Target, a DUF4911 domain-containing protein from Saganbacteria: MKNSIDYYIKVPAKDIHFWCPFFEAFEGMLVLRTPNPPEGEIGILHISVSPDFKEQFEGEVKKHGLEFTNI

Starting design, a 92-residue minibinder: AEEILREALEAFRKLEEEVESIDDDADADEIEKLLDRIEDLAMNLHERFSNYLERNGGELTPEDRTLYKVVTKLERKLIRMAYRKLLRRKRR

Here is the predicted structure of the unmutated complex.
């Protein structure tokens, strides 16, 4: 995917098993990278998003109350 | 956990029929509302399932584990199908 936008999303580590399949449903419009190892109870999802899907992706993150973060 | 998962499976299968029946001419609003219903069901399943695991020490039988995979695979399929239809409308 060229010109993708990288996002890092903080989720409770216990919820990673839900969020990974959830975002994988958008395959073709984003790519879920291997998450960094969690440090305690917080996991980080690394997601590269097509610019064409940017606004929709950000809307999904906000709709579900997820938090953007910088590594 | 079997009851929670089978209820979700039935609900997703009904939504699958709706997604598959969407006309190629369907309005973007119609598709977006259907996607919202699918996502709401997914979040409800997550909440109920997480509560079950918390109350039961995080243990699943092999049968429940298999059923969970079936349900989540269908969930992912429906979200993907609905979003692809929605994006086709938005790109116009």
């Amino acid at each position: 995917m060229k010109n993708s936008i990288d996002y890092y999303i903080k989720v409770p580590a216990k919820d990673i098993h839900f969020w990974c399949p959830f975002f994988e449903a958008f395959e073709g419009m984003l790519v879920l990278r291997t998450p960094n190892p969690p440090e305690g109870e917080i996991g980080i999802l690394h997601i590269s998003v097509s610019p064409d899907f940017k606004e929709q992706f950000e809307g999904e993150v906000k709709k579900h109350g997820l938090e953007f973060t910088n590594i | 956990a079997e009851e929670i998962l089978r209820e979700a499976l039935e609900a997703f299968r009904k939504l699958e029929e709706e997604v598959e029946s969407i006309d190629d001419d369907a309005d973007a609003d119609e598709i977006e509302k259907l996607l919202d219903r699918i996502e709401d069901l997914a979040m409800n399943l997550h909440e109920r399932f997480s509560n079950y695991l918390e109350r039961n020490g995080g243990e699943l039988t092999p049968e429940d584990r298999t059923l969970y995979k079936v349900v989540t695979k269908l969930e992912r399929k429906l979200i993907r199908m609905a979003y692809r239809k929605l994006l086709r409308r938005k790109r116009r």

The site is mostly helical. The target's Phe18, Trp19, Phe22, Phe26 and Phe53, with Met29 in a loop, form a hydrophobic surface, accompanied by the polar Asp15, Glu24, Glu27, Gln56, Glu60, Lys63 and His64. The binder faces it with helices 2 and 3.

Nothing here has been tested at the bench: the structures and all changes in binding are computed. Each mutant is built on and compared with the template, the best design up to that point.

## Mutant 1: D36N

The binder's Asp36, in helix 2, forms a salt bridge with target Lys63. Predicted affinity is essentially unchanged when it becomes asparagine, and the template stays. The mutant cannot be placed reliably on the target, but the result suggests that this charge adds little to the starting design.

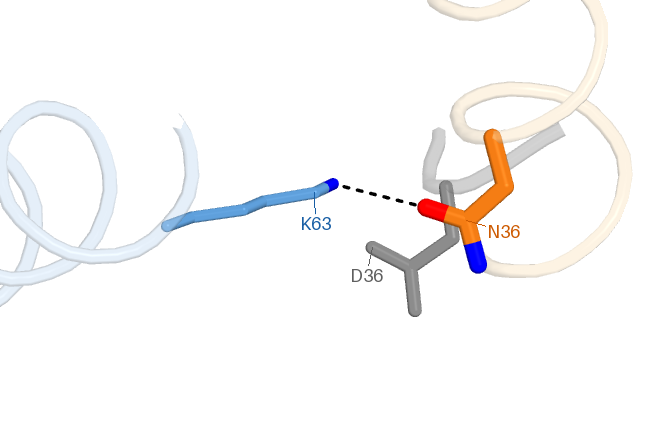
D36N beside target Lys63, with the old side chain in gray, the new one in orange and target residues in blue. Only one of the repeated predictions is pictured each time, with dashes for its possible hydrogen bonds; the text counts only contacts that most of the models share.

## Mutant 2: E39Y/I79A

Glu39, in binder helix 2, lies against target Phe22 and pairs with Lys63, although it is also near the like-charged Glu60. Ile79, in helix 3, rests on target Phe22, Ala25 and Phe26. The double mutant is predicted to bind worse and is dropped. Its position on the target is uncertain. Losing a charge pair or shrinking a hydrophobic side chain could each be responsible.

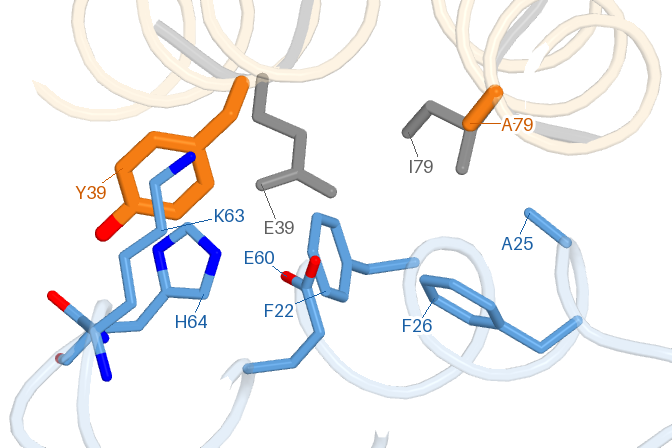
E39Y/I79A laid onto the template's pose, with target Phe22, Ala25, Phe26, Glu60, Lys63 and His64.

## Mutant 3: R80K

From helix 3, the binder's Arg80 hydrogen-bonds to the backbone of target Ala25 and forms a salt bridge with Glu27. Lysine leaves predicted affinity about level and is not adopted. It keeps the positive charge, which may be enough here, but the modelled complex is too uncertain to show its contacts.

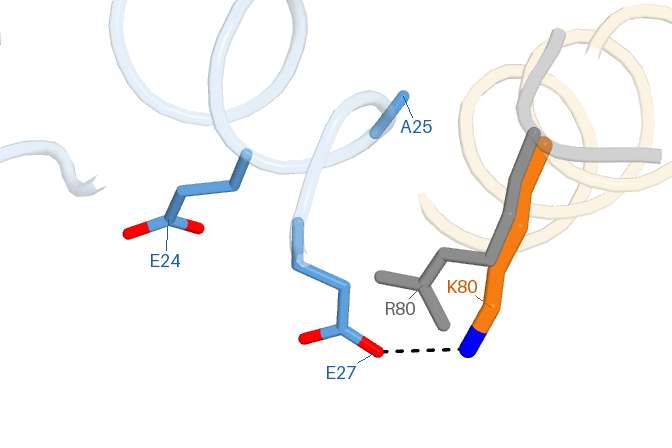
R80K with target Glu24, Ala25 and Glu27.

## Mutant 4: E47K

Glu47 sits in binder helix 2 without any lasting contact with the target. Reversing its charge is expected to have little effect on affinity, so the template is unchanged. No dependable binding arrangement emerges, though a neutral result is reasonable for a side chain outside the interface.

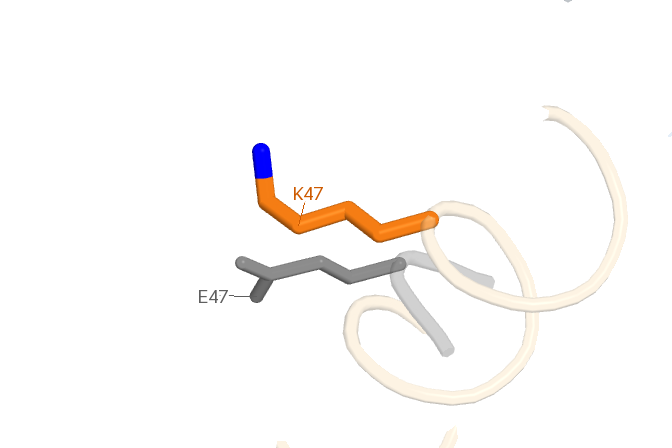
E47K, with no target residue near enough to be drawn.

## Mutant 5: M43V/Y83M

The binder's Met43, in helix 2, covers target Phe18 and Trp19, while Tyr83, in helix 3, meets target Phe26 and Phe53. Predicted affinity rises sharply, and this mutant becomes the template.

Val43 keeps the contact with Phe18 but not Trp19. Met83 retains both phenylalanines and also reaches target Gln56 and Glu60, and binder Lys90 gains a hydrogen bond to Gln56. A flexible methionine may fit this surface better than a rigid ring, or the smaller valine may let the helices settle closer. The two mutations come together, so neither can be credited alone.

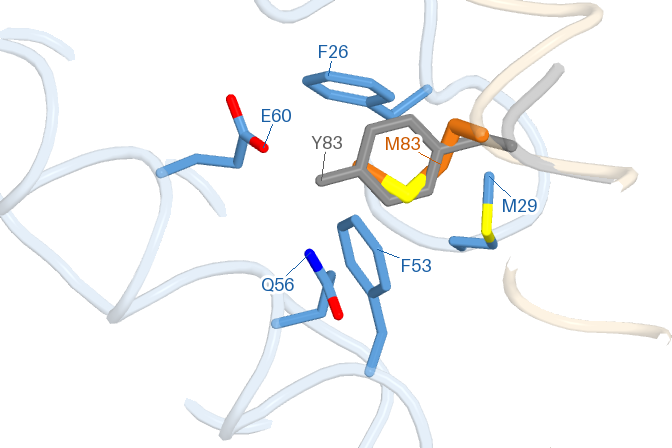
Y83M among target Phe26, Met29, Phe53, Gln56 and Glu60.

## Mutant 6: E39G/K90Y

In this template, binder Glu39 touches target Phe22, pairs with Lys63 and also hydrogen-bonds to His64. Lys90, in helix 3, has its hydrogen bond to target Gln56. These mutations are expected to reduce affinity greatly and are discarded. The model finds no clear placement for the mutant. Glycine removes the whole glutamate side chain and tends to destabilize helices, but the loss of Lys90 may also contribute.

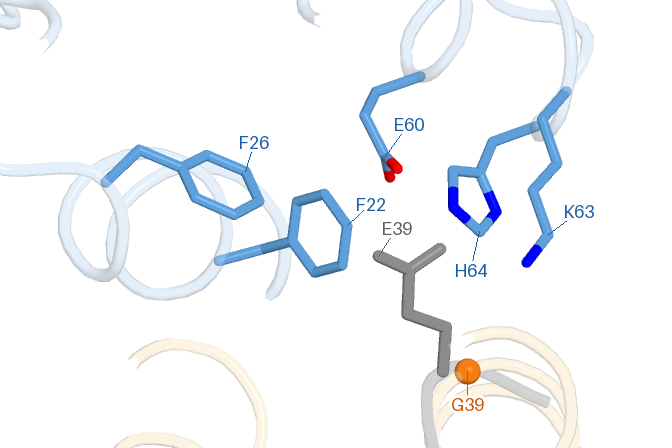
E39G laid onto the template's pose, with target Phe22, Phe26, Glu60, Lys63 and His64.

## Mutant 7: E39N

Here only binder Glu39 changes, the residue that meets target Phe22, Lys63 and His64. Predicted affinity falls steeply, and the template stays. How the mutant sits is unresolved. Asparagine can still form hydrogen bonds, but it is shorter and uncharged, so the position probably needs glutamate's reach, its charge or both. Any relief of repulsion from target Glu60 appears not to compensate.

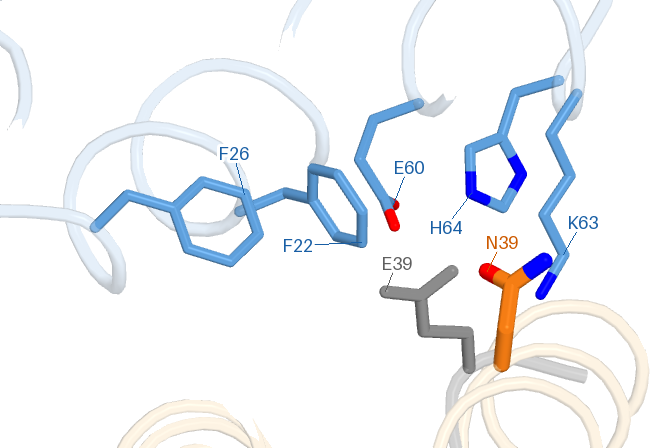
E39N laid onto the template's pose, near target Phe22, Phe26, Glu60, Lys63 and His64.

## Mutant 8: R84L

Arg84, in binder helix 3, donates a hydrogen bond to the backbone of target Glu27. With leucine there, predicted affinity increases, and the mutation enters the template. Leu84 gives up the hydrogen bond and lies against target Met29. Covering this hydrophobic loop residue is probably worth more than a polar contact for which water can compete.

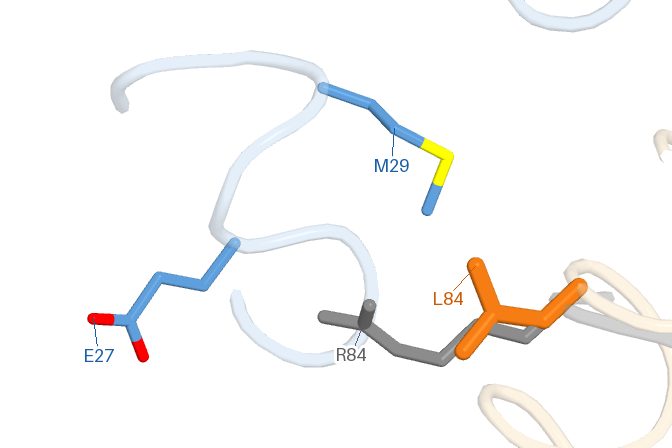
R84L beside target Glu27 and Met29.

## Mutant 9: V43F

The binder's Val43 contacts target Phe18. The phenylalanine mutant is predicted to bind about as well, and valine is retained. Phe43 spreads over target Asp15, Phe18 and Trp19, so there is room for a ring, yet the wider contact brings no evident benefit. The contacts do not explain why.

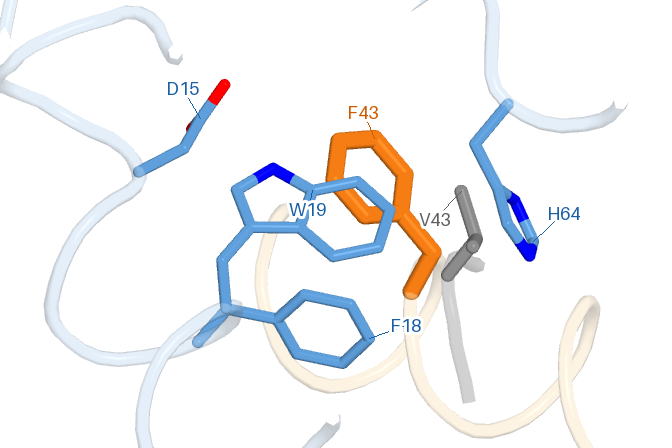
V43F with target Asp15, Phe18, Trp19 and His64.

## Mutant 10: E39Y/R80A

Binder Glu39 engages target Phe22, Lys63 and His64. Arg80 rests against target Ala25 and hydrogen-bonds to the backbone of Ala25 and Glu27. A large decrease in predicted affinity follows, and neither mutation is kept. The complex cannot be modelled with confidence. Polar anchors disappear from both helices, and because replacing Glu39 alone is already so costly in mutant 7, the share due to R80A is unknown.

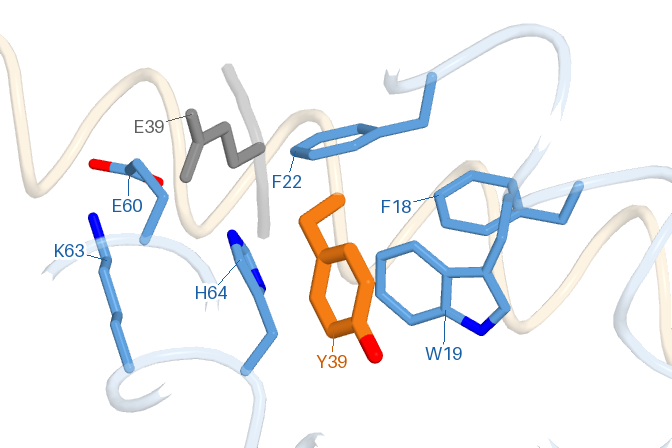
E39Y with target Phe18, Trp19, Phe22, Glu60, Lys63 and His64.

## Mutant 11: I79M/R91M

In binder helix 3, Ile79 sits against target Phe22 and Phe26, and Arg91 only grazes target Asp52. Predicted affinity hardly moves, so the template stands.

Met79 meets the same phenylalanines, while Met91 makes no persistent contact. Elsewhere, binder Met83 picks up target Met29, but Arg76 loses its salt bridge to target Glu24 and Arg80 no longer lies against target Ala25. Position 79 seems to accept another hydrophobic side chain of similar bulk, and the other shifts may be minor or cancel out.

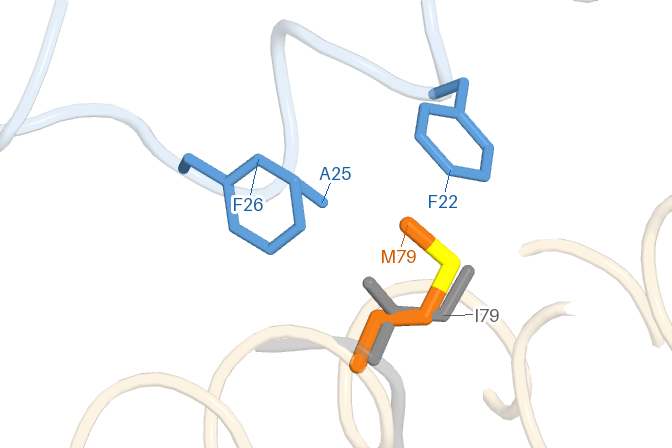
I79M against target Phe22, Ala25 and Phe26.

## Mutant 12: E39K

This mutation reverses the charge of binder Glu39, which lies near acidic Glu60 on the target while bonding to Lys63 and His64. The mutant is predicted to bind far worse and is set aside.

The binder adopts a different pose, in which Lys39 forms a salt bridge with target Asp15 and lies against Phe18 and Trp19. In the original pose, lysine would face the like-charged Lys63, which may explain the move. As with asparagine, giving up the glutamate's interactions seems to outweigh any advantage near Glu60.

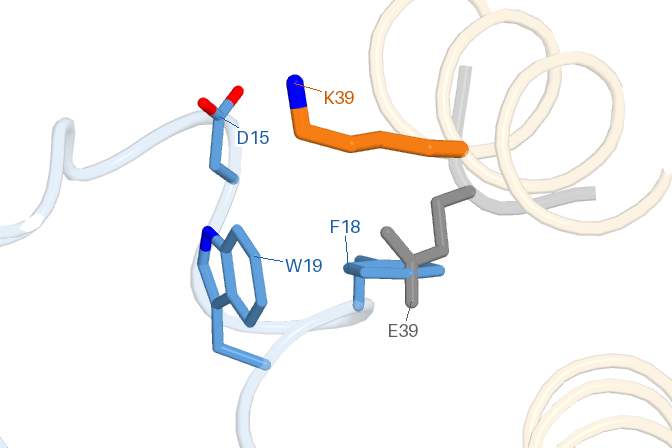
E39K with target Asp15, Phe18 and Trp19, the old binder laid onto the new pose.

## Mutant 13: L35A/E75L

Leu35, in binder helix 2, brushes target Glu60 and Lys63, and Glu75, in helix 3, has only marginal contact with target Phe18. Predicted affinity decreases sharply, and the pair is not carried forward. No reliable pose is found, and such light contacts do not account for the loss. Either residue might support the binder's own structure or the placement of its neighbours.

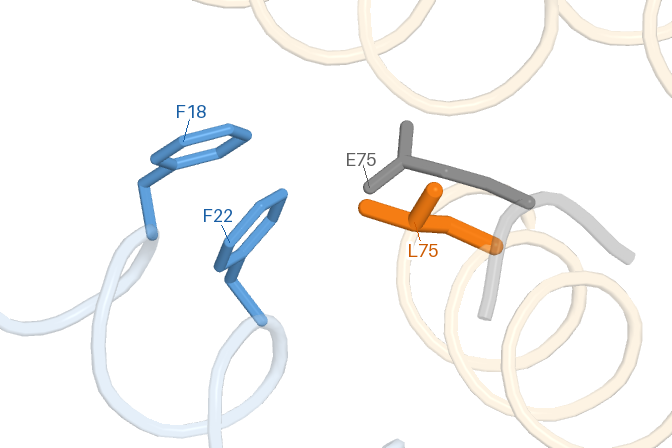
E75L near target Phe18 and Phe22.

## Mutant 14: A42D/K90L

The binder's Ala42, in helix 2, fits against target Phe18, while Lys90 makes only light contact with target Gln56 in this template. The combination is expected to reduce affinity severely, and the template remains. The binding geometry is left undefined. Pressing a carboxylate against an aromatic surface is a plausible cause, since it would lose water without gaining a partner, but a role for K90L cannot be excluded.

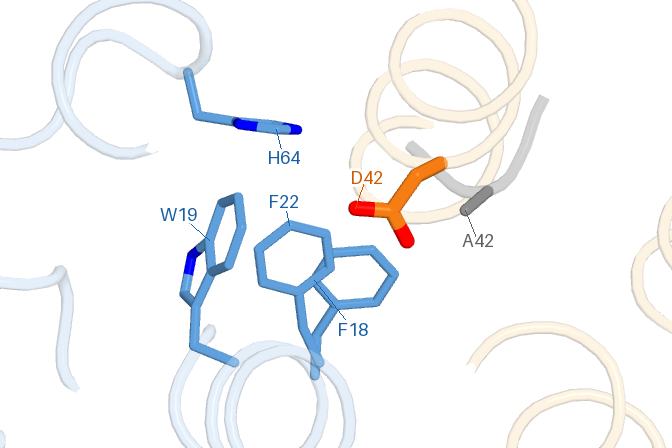
A42D with target Phe18, Trp19, Phe22 and His64.

## Mutant 15: H46Y

His46, in binder helix 2, hydrogen-bonds to target Asp15 and lies against both Asp15 and Phe18. Tyrosine gives much the same predicted affinity and is not taken up.

Tyr46 preserves those interactions, touches target His17 and adds a hydrogen bond to the backbone of target Lys14. Meanwhile, binder Ala42 loses contact with Phe18, and Arg80 no longer rests on target Ala25. These losses may offset the gains, or either polar ring may simply do the same job.

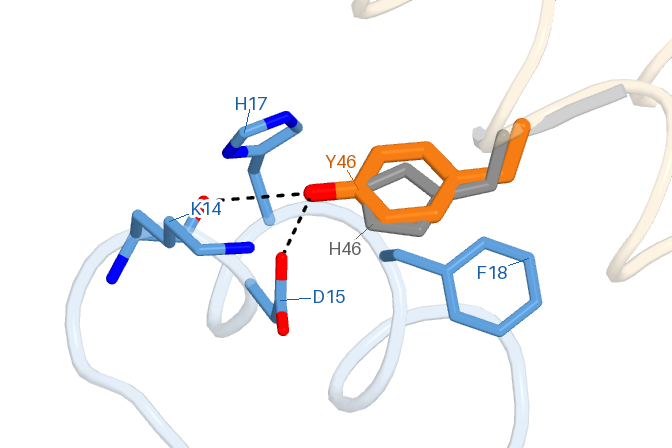
H46Y with target Lys14, Asp15, His17 and Phe18.

## Mutant 16: E32Q

Glu32, in binder helix 2, has no stable contact with the target. Changing it to glutamine is expected to enhance affinity, and this mutant is the new template.

Gln32 hydrogen-bonds to target Gln56. In addition, binder Asp40 gains a salt bridge to target Lys63, and Met83 reaches target Met29. The amide can donate as well as accept hydrogen bonds, and removing a negative charge near target Glu60 may help this end of the helix approach.

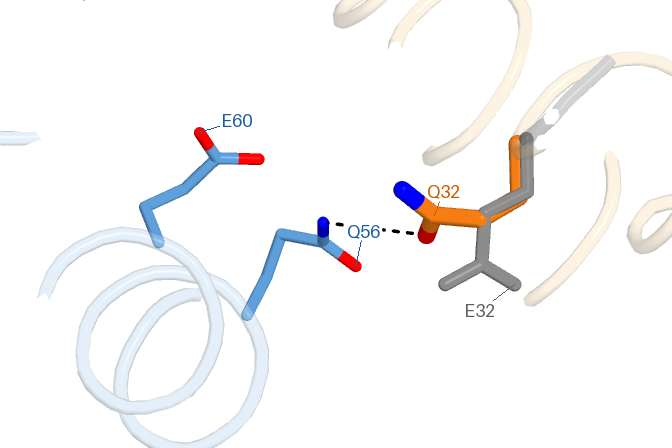
E32Q beside target Gln56 and Glu60.

## Mutant 17: H46Y/M81D

Binder His46 again starts against target Asp15 and Phe18, hydrogen-bonded to the aspartate, while Met81, in helix 3, makes no sustained target contact. There is no appreciable change in predicted affinity, and the template is kept. Tyr46 maintains the histidine's contacts and bonds to the backbone of target Lys14, while Asp81 stays off the interface. This agrees with the tolerance for tyrosine seen in mutant 15.

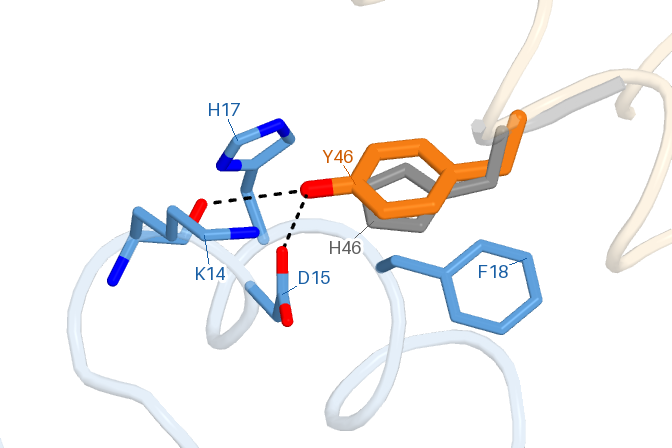
H46Y in this double mutant, with target Lys14, Asp15, His17 and Phe18.

## Mutant 18: R76L

Arg76, in binder helix 3, runs along target Glu24 and Ala25 and forms a salt bridge with the glutamate. Predicted affinity holds steady with leucine, so arginine stays. Leu76 contacts target Pro21 instead, and binder Arg80 ceases to lie against Ala25. The salt bridge appears dispensable, perhaps because the new hydrophobic contact makes up for it.

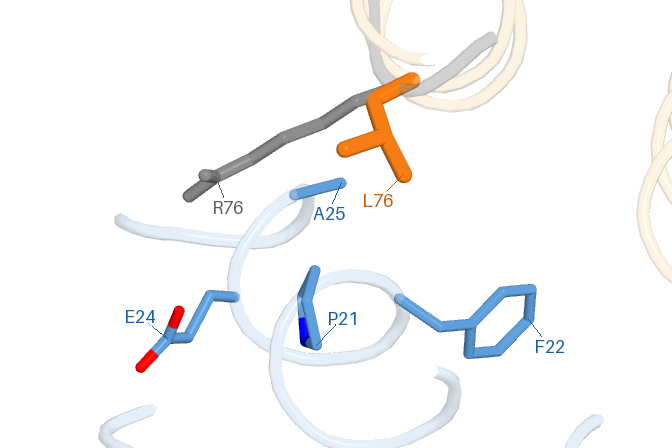
R76L with target Pro21, Phe22, Glu24 and Ala25.

## Mutant 19: E75P

The binder's Glu75 just reaches target Phe18 from helix 3. With proline in its place, predicted affinity falls, and the mutation is rejected.

Pro75 has no regular target contact. Farther along the helix, Ile79 gains target Ala25, but Leu84 loses target Met29 and Leu87 loses target Gln56. Proline lacks the backbone NH that a helix uses for hydrogen bonding, so it probably distorts helix 3 and shifts these distant side chains.

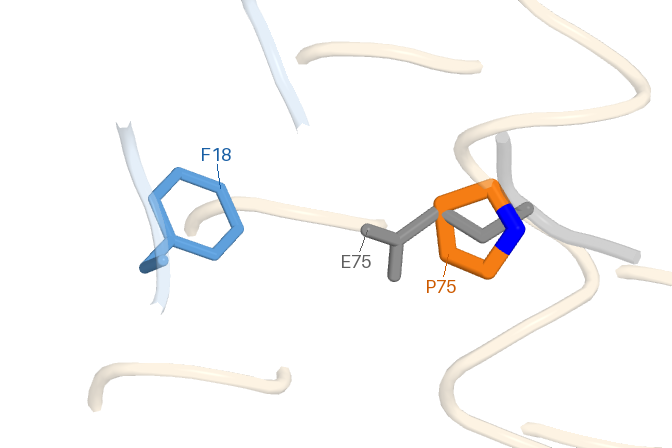
E75P near target Phe18.

## The final design

The best design is mutant 16, which carries E32Q/M43V/Y83M/R84L. It is predicted to bind far better than the starting design, and its interface is modelled with confidence.

Final sequence: AEEILREALEAFRKLEEEVESIDDDADADEIQKLLDRIEDLAVNLHERFSNYLERNGGELTPEDRTLYKVVTKLERKLIRMAMLKLLRRKRR

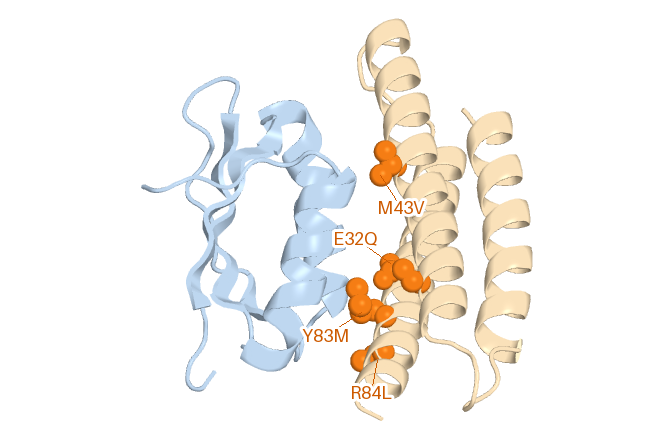
The final complex, with the target in pale blue, the binder in pale orange and the side chains that differ from the start as orange spheres.

## What the target wants

The predictions favor hydrophobic cover from both helices. On helix 2, binder Ala42 and Val43 meet target Phe18, and a larger ring at 43 adds nothing. On helix 3, Ile79 covers target Phe22 and Phe26, with methionine apparently acceptable, while Met83, Leu84 and Leu87 gather around target Met29 and the nearby Phe26 and Phe53. Leucine at 84 helps on its own; methionine at 83 is supported only together with valine at 43.

Among polar positions, the clearest predicted preference is for glutamate at 39, beside target Phe22, Lys63 and His64, since every mutant replacing it fares worse. Neutral glutamine is favored over glutamate at 32, facing target Gln56. Position 46 takes histidine or tyrosine against target Asp15 and Phe18. Binder Arg80 bonds to the target backbone at Ala25 and Glu27, though lysine is tolerated in the starting design, and the salt bridges from Asp36 and Arg76 each seem replaceable.

The predictions argue against replacing Glu39 or putting proline into helix 3 at 75. Aspartate at 42, alanine at 35, 79 or 80, leucine at 75 and replacements of Lys90 also call for caution, although each appears only in an unfavorable double mutant.